The target is a HigA family addiction module antitoxin from Herbaspirillum, and the sequence used may be just one domain of it. The binding site was a mostly helical surface with a hydrophobic patch bordered by acidic side chains. The starting design was a 70-residue minibinder with two helices joined by a proline-rich loop.

Target sequence: MNNILEEIHPGEILMEEFIEPMQLDRVQLAAHLGITATHLEDLVQGRAEITEEIARQLGAYFDIDPQFWWNLALNYADRVRKKATDHSVACSKTHRPGAMHASAVVPPLRDTPAV

Starting binder sequence: PSEREEQIFEIRKELLQNIQRYLERRARRAAAAAAASPPPPPPPSPSSAERLEKLLKPIKRRIKEFEAQQ

Backbone model:
Amino acid sequence: MNNILEEIHPGEILMEEFIEPMQLDRVQLAAHLGITATHLEDLVQGRAEITEEIARQLGAYFDIDPQFWWNLALNYADRVRKKATDHSVACSKTHRPGAMHASAVVPPLRDTPAV
Amino acid sequence: PSEREEQIFEIRKELLQNIQRYLERRARRAAAAAAASPPPPPPPSPSSAERLEKLLKPIKRRIKEFEAQQ
């Protein structure tokens, strides 16, 4: 929940900037988008992603360039990905060859004269 | 301002630009229709422009409020 609440999901914009001010019927909106009312609710609550097709349908319904919705979706996904990278897996590189002279612990046992 | 507030501000600016671009295109289409002979049919729904214009006031107000906080 933390990262989703900090990042602005495109569905939040749909709810707060469009559905609420226009008082849209969510069932009718979902039917226009070609999705179920449950799917629309998932979009609005940030549990589903806006696909390219949904972005096109939203743009057509609201008479706005579909790229607006698609950019929101891409920016959100990019921000979530960046936060996941910062928190869970730091880019761990074996930058230290690790005491590369430390032990050379592998004695070279190529005593095979297998020429 | 918080990172979230900055993101909302940028989104609202982009939304405002998109709505204004649509309304400009619609006005150009209407002007071209008035100059054409025979005129093309009117746009499919005048209520679409009215609905989008209803969004302009809240969006512009929220953008100005954020800018005033700078």

Binder helix 1 ran across target Ile8, Ile13, Phe18, Ile64, Phe68 and Leu72, while helix 2 lay against target Phe18, Pro21 and Met22. Target Glu12, Glu17 and Asp63 offered polar contacts around the edge. Nothing was measured in the lab: every structure was computed, and each effect was judged by how a prediction model rated the interface. A script chose the mutations, all in the binder, and each variant was built on and compared with the current lead, initially the starting design.

## Variant 1: Leu15Val/Ile59Thr

Binder Leu15 packed against target Glu17, Phe18 and Phe68, while binder Ile59 only grazed target Glu17. Predicted binding was reduced, and the variant was dropped. The model could not place it reliably, so its contacts were unknown. Valine may have been too short to fill the space beside the target's phenylalanines, though the threonine could also have contributed.

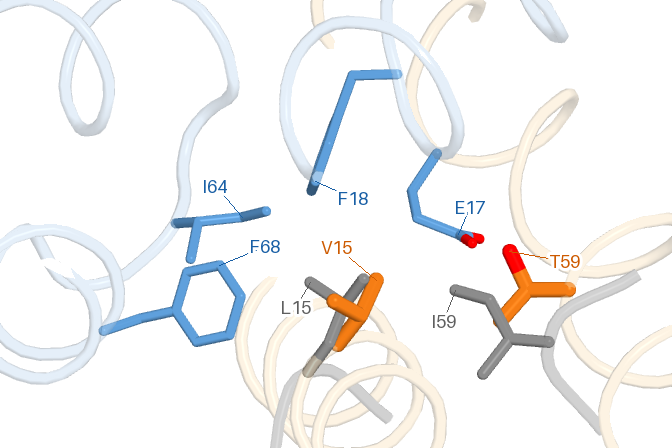
Leu15Val/Ile59Thr near target Glu17, Phe18, Ile64 and Phe68, with old side chains gray, new ones orange and target residues blue. The close-ups each come from a single predicted structure, whose polar contacts are dashed; only those that persist from model to model count as bonds in the text.

## Variant 2: Arg4Pro

Near the start of helix 1, binder Arg4 rested on target Ile8 and formed a salt bridge with target Glu12. Proline reduced predicted binding and was not kept. No trustworthy pose emerged. Proline lacks both a long polar side chain and a backbone NH, so it plausibly gave up contacts and disturbed the helix end.

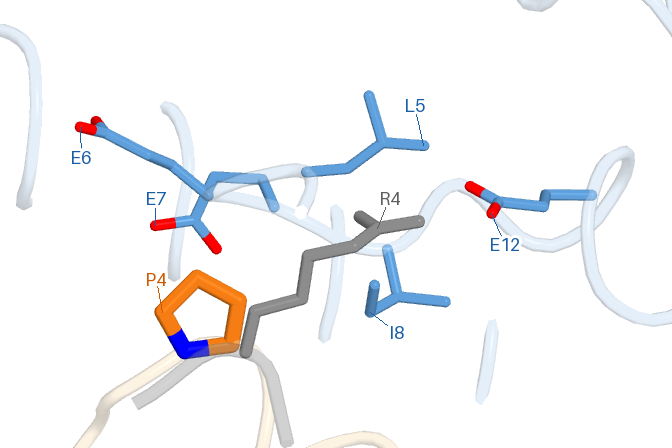
Arg4Pro beside target Glu6, Glu7, Ile8 and Glu12.

## Variant 3: Ile8Phe/Arg12His/Arg51Ile

Binder Ile8 touched the target's own Ile8, binder Arg12 paired with target Glu17, and binder Arg51 lay on target Met22. With all three replaced, predicted binding fell and the starting design stayed in place. The binding pose was uncertain. A shorter, mostly neutral histidine would be a poor partner for glutamate, but no single mutation could be blamed.

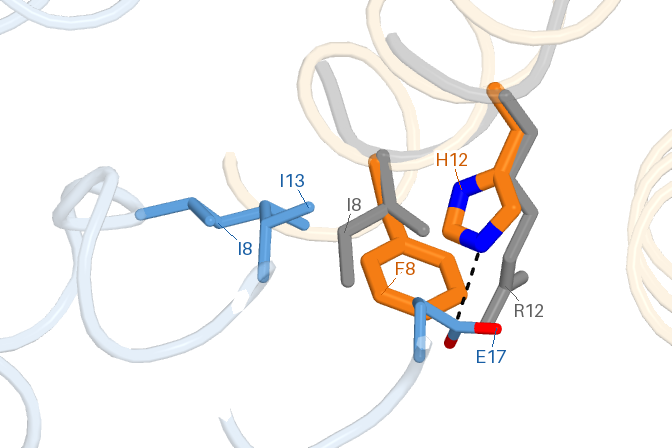
Ile8Phe and Arg12His with target Ile8, Ile13 and Glu17.

## Variant 4: Asn18Phe

Binder Asn18, midway along helix 1, touched only target Ile64. Predicted binding improved, making this variant the current lead. The new phenylalanine kept that contact and extended to target Asp65, Gln67 and Phe68. Farther away, binder Arg4 reached target Glu6, and binder Gln7 hydrogen-bonded to the backbone of target Ile8. The ring probably helped by covering nonpolar surface that the small, polar asparagine had left open.

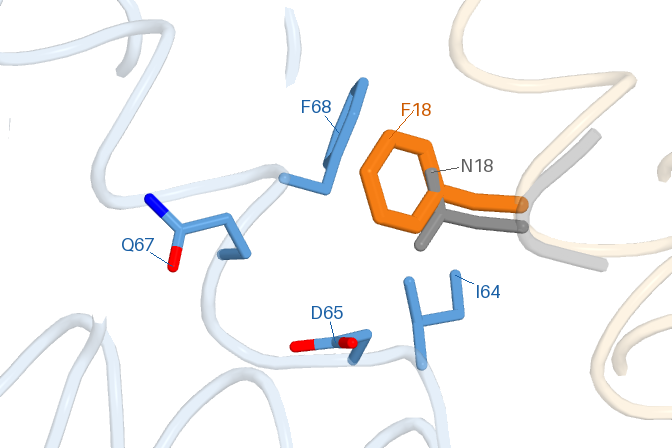
Asn18Phe with target Ile64, Asp65, Gln67 and Phe68.

## Variant 5: Tyr22Ser/Arg51Met

Binder Tyr22 leaned on target Asp63. In the current lead, binder Arg51 packed against target Met22 and Tyr61 and hydrogen-bonded to the latter. The pair improved predicted binding, and both were carried forward.

Binder Ser22 formed a hydrogen bond to the backbone of target Asp63, and binder Arg26 gained a salt bridge with that aspartate. Binder Met51 gave up the hydrogen bonds but added target Phe62 to its packing, while binder Glu3 and Gln7 lost some contacts. Either a closer polar fit or broader packing could have accounted for the gain.

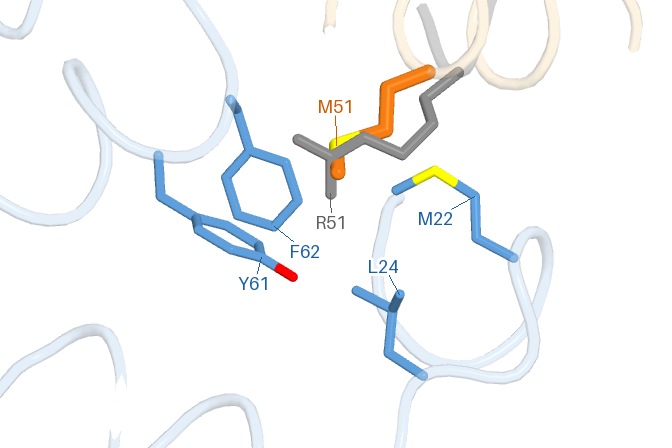
Arg51Met with target Met22, Leu24, Tyr61 and Phe62.

## Variant 6: Arg4Gln/Leu15Ile/Ile59Leu

Binder Arg4 contacted target Ile8 and Glu12, binder Leu15 sat on target Phe18 and Phe68, and binder Ile59 brushed target Glu17. Predicted binding was essentially unchanged, so the current lead stood. Binder Gln4 hydrogen-bonded to target Glu6 instead, Ile15 kept both aromatic partners and added target Glu17, and Leu59 stayed marginal. Some packing on target Ile64 and Phe62 was lost. The salt bridge at binder position 4 appeared replaceable, and position 15 seemed to accept an aliphatic residue of leucine's size.

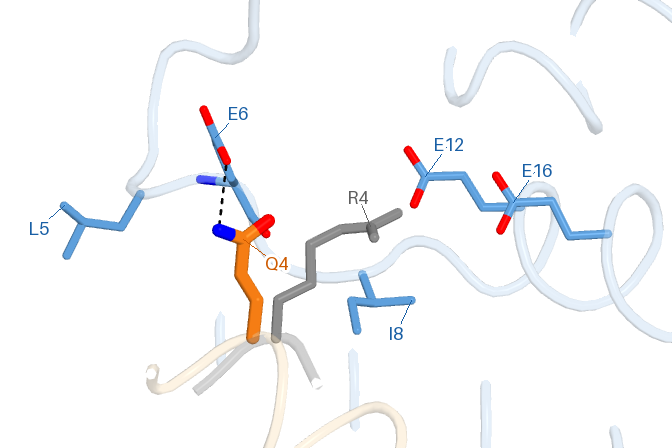
Arg4Gln near target Glu6, Ile8, Glu12 and Glu16.

## Variant 7: Ile8Leu/Pro58Phe

Binder Ile8 packed against target Ile8, and binder Pro58, within helix 2, made only glancing contact with target Pro21. This combination improved predicted binding and became the current lead. Binder Leu8 kept the same partner, whereas Phe58 lay against target Glu17 and Pro21; binder Ile19 lost touch with target Ile64. The added packing and the removal of a proline from a helix were plausible causes, but neither mutation was tested alone.

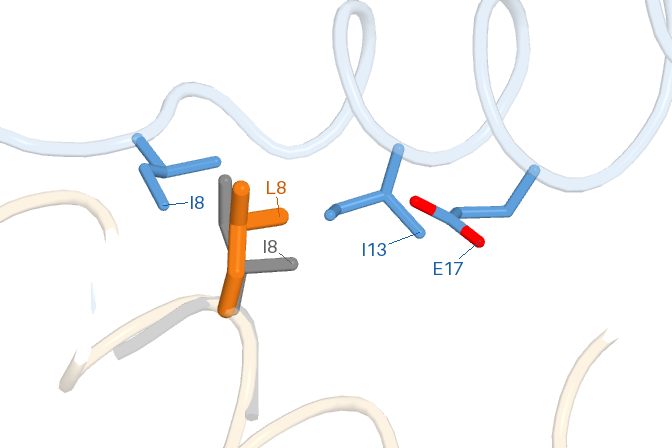
Ile8Leu with target Ile8, Ile13 and Glu17.

## Variant 8: Gln7Tyr/Glu14Asn

Binder Gln7 packed on target Glu7 and Ile8 and hydrogen-bonded to both, the latter through its backbone. Binder Glu14 hydrogen-bonded to target Asn71. There was no clear change in predicted binding, and the variant was set aside. Binder Tyr7 rested on target Ile8 and Arg79, while Asn14 only skimmed target Phe68. The new aromatic packing may have roughly offset the lost hydrogen bonds.

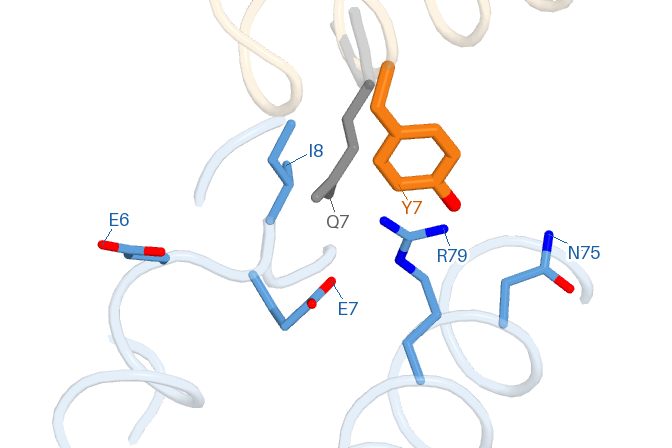
Gln7Tyr among target Glu7, Ile8, Asn75 and Arg79.

## Variant 9: Ser22Ala

Binder Ser22 made a hydrogen bond to the backbone of target Asp63. Removing its hydroxyl left predicted binding about the same, and serine was retained. The alanine touched target Ile64, which binder Phe18 and Leu52 no longer contacted, and binder Arg25 formed a salt bridge with target Asp63. This suggested that a small residue could serve here without the hydrogen bond.

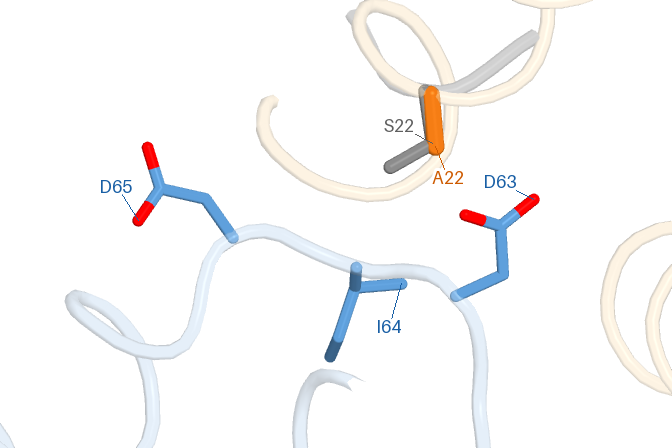
Ser22Ala next to target Asp63, Ile64 and Asp65.

## Variant 10: Ile11Leu/Leu55Phe

Binder Ile11 nestled among target Ile8, Ile13, Phe68 and Leu72, and binder Leu55 met target Phe18. Predicted binding was reduced, so neither mutation was kept. Binder Leu11 no longer reached target Phe68. Binder Phe55 added target Met22 and Phe62, but binder Met51 lost target Tyr61. Leucine's different branching may have fitted the pocket less well, or the ring may have crowded its neighbours.

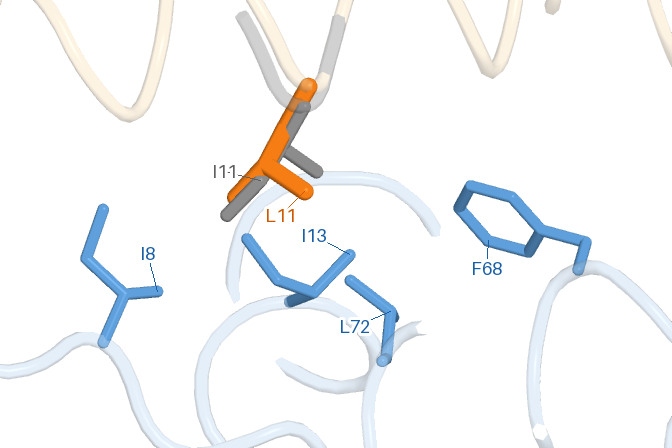
Ile11Leu among target Ile8, Ile13, Phe68 and Leu72.

## Variant 11: Leu15Tyr

Binder Leu15 lay at the centre of the interface, against target Phe18 and Phe68. Tyrosine sharply reduced predicted binding and was discarded. It still touched both rings and even added a hydrogen bond to target Glu17, so lost contacts did not explain the drop. A rigid ring with a polar tip was probably a poor match for a hydrophobic space that suited leucine.

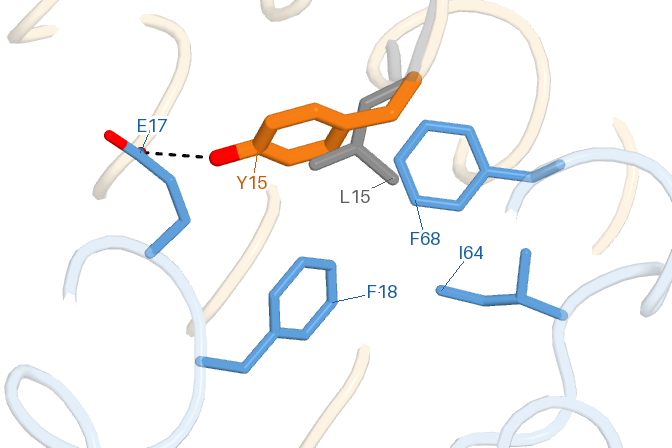
Leu15Tyr with target Glu17, Phe18, Ile64 and Phe68.

## Variant 12: Pro1Ser/Gln7Tyr/Arg26Asn

Binder Pro1 had no lasting target contact, binder Gln7 hydrogen-bonded to target Glu7 and Ile8, and binder Arg26 paired with target Asp63. The result was improved predicted binding, and all three mutations entered the current lead.

Binder Ser1 stayed free, and Tyr7 again packed on target Ile8 and Arg79. Binder Asn26 hydrogen-bonded to target Asp63 while binder Arg25 took over the salt bridge. Binder Glu3 also no longer sat near the like-charged target Glu7. Since Gln7Tyr had been part of a neutral variant earlier, the gain could not be assigned to it alone.

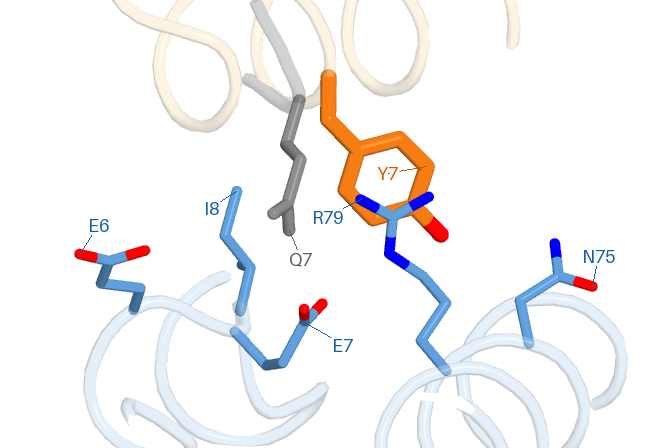
Gln7Tyr with target Glu6, Glu7, Ile8 and Arg79.

## Variant 13: Glu14Asn/Met51Lys/Arg62Lys

Binder Glu14 hydrogen-bonded to target Asn71, binder Met51 packed on target Met22, Tyr61 and Phe62, and binder Arg62 formed a salt bridge with target Glu17. Predicted binding improved, and this variant replaced the current lead. Binder Lys51 kept methionine's partners, presumably through its long aliphatic stem. Binder Asn14 was left just brushing target Phe68, and Lys62 had no stable contact. The contacts did not explain the gain, although the binder's more positive charge may have suited the acidic site.

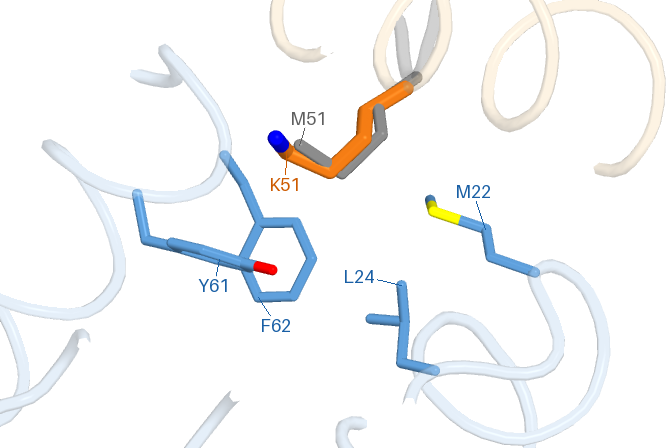
Met51Lys with target Met22, Leu24, Tyr61 and Phe62.

## Variant 14: Ser2Thr/Arg25Lys

Binder Ser2 made no consistent contact, and binder Arg25 held a salt bridge to target Asp63. Predicted binding held steady, and the mutations were not adopted. Neither new residue engaged the target, so this peripheral salt bridge apparently contributed little.

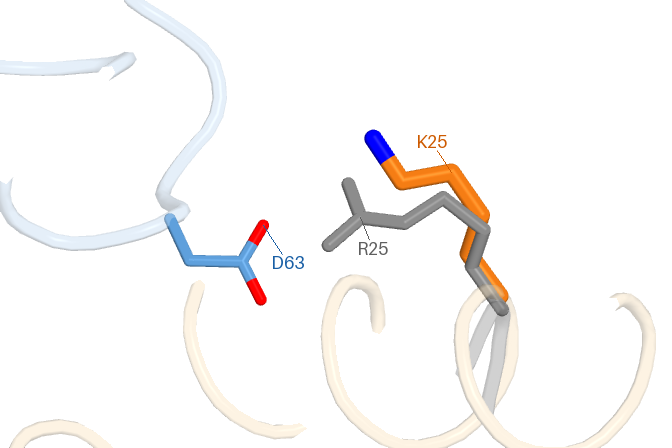
Arg25Lys near target Asp63.

## Variant 15: Arg12Asn/Leu15His/Leu55Met

Binder Arg12 paired with target Glu17, binder Leu15 packed on target Phe18 and Phe68, and binder Leu55 covered target Phe18 and Met22. Predicted binding was greatly reduced, and the current lead was kept.

Binder Asn12 lost hold of the target, and Met55 traded target Met22 for Glu17. Binder His15, like the earlier tyrosine, kept both aromatic partners and hydrogen-bonded to target Glu17. Binder Ile11 and Leu52 lost target Phe68 and Ile64, respectively. A polar ring in the core and the missing salt bridge were both likely contributors.

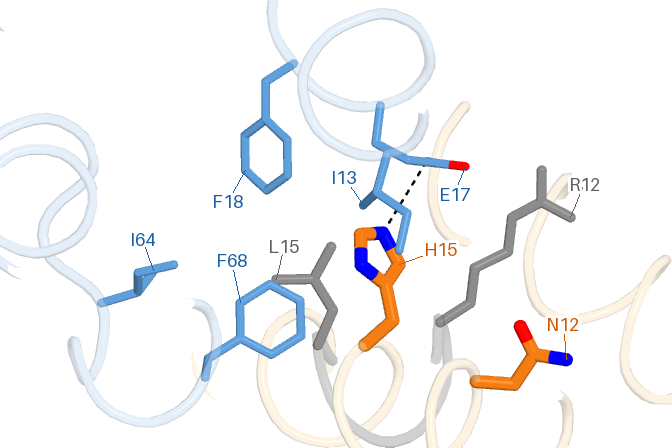
Leu15His and Arg12Asn with target Ile13, Glu17, Phe18 and Phe68.

## Variant 16: Pro39Thr

Binder Pro39 lay in the connecting loop, away from the target. Threonine left predicted binding effectively unchanged and was not carried forward. It made no stable contact either, consistent with a loop that mainly linked the helices.

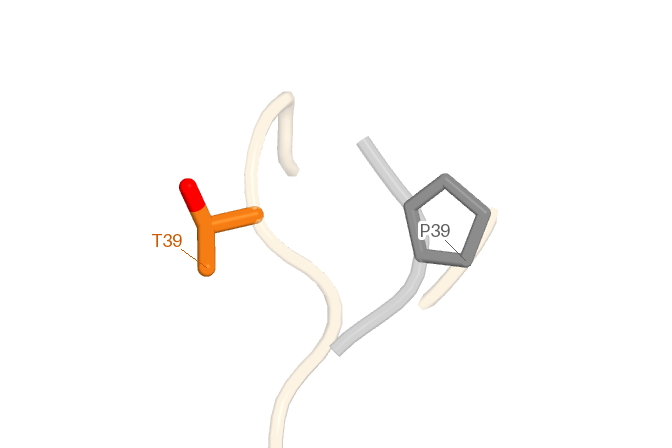
Pro39Thr, with the old binder overlaid on the new pose and no target residue close enough to draw.

## Variant 17: Arg21Glu/Pro41Ala/Pro43Ala

Binder Arg21 in helix 1 and the loop residues Pro41 and Pro43 had no persistent target contacts. Predicted binding barely moved, and the current lead remained. The replacements also stayed off the target, which probably explained why even a charge reversal was tolerated.

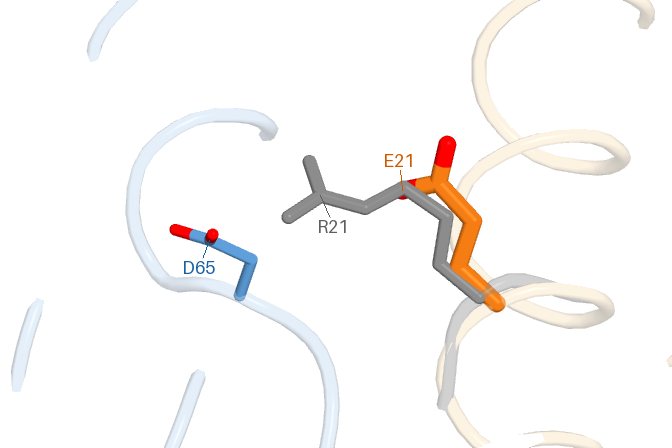
Arg21Glu near target Asp65.

## The final design

Variant 13 was the best overall, with a confidently modelled interface and predicted binding greatly improved over the start. It carried Pro1Ser/Gln7Tyr/Ile8Leu/Glu14Asn/Asn18Phe/Tyr22Ser/Arg26Asn/Arg51Lys/Pro58Phe/Arg62Lys.

Final binder sequence: SSEREEYLFEIRKNLLQFIQRSLERNARRAAAAAAASPPPPPPPSPSSAEKLEKLLKFIKRKIKEFEAQQ

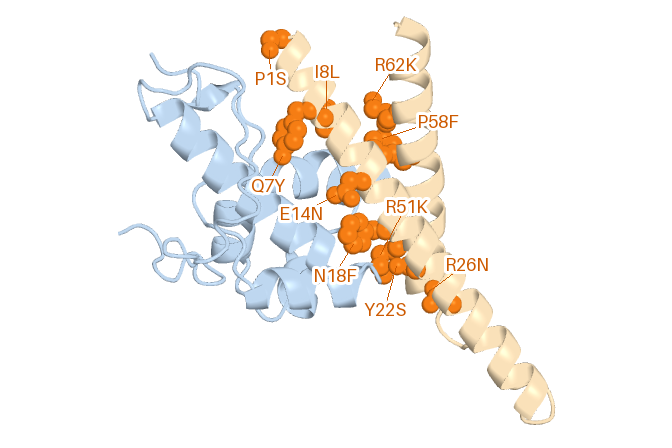
The final complex, with the target pale blue, the binder pale orange and side chains that differ from the start as orange spheres.

## What the target wants from a binder

The predictions favored an aliphatic core flanked by aromatic residues. Binder Ile11 filled the pocket formed by target Ile8, Ile13, Phe68 and Leu72, binder Leu15 met target Phe18 and Phe68, and binder Leu8, Leu52 and Leu55 extended the packing. Binder Phe18, over target Ile64 and Phe68, was the only improvement isolated by a single mutation. Binder Tyr7 against target Arg79 and Phe58 against target Pro21 arrived in favorable combinations.

At the rim, the predictions favored a small residue at binder position 22, near target Asp63, and a long, flexible one at position 51, across target Met22, Tyr61 and Phe62. Binder Arg12, paired with target Glu17, looked worth keeping, although it was never changed alone. The salt bridges from binder positions 4, 25 and 62 seemed dispensable, and the loop tolerated the changes tried.

The predictions argued most strongly against a polar ring at binder position 15, even one that gained a hydrogen bond, and also against proline at position 4. With less certainty, they disfavored shortening binder Leu15 or reshaping Ile11 and Leu55.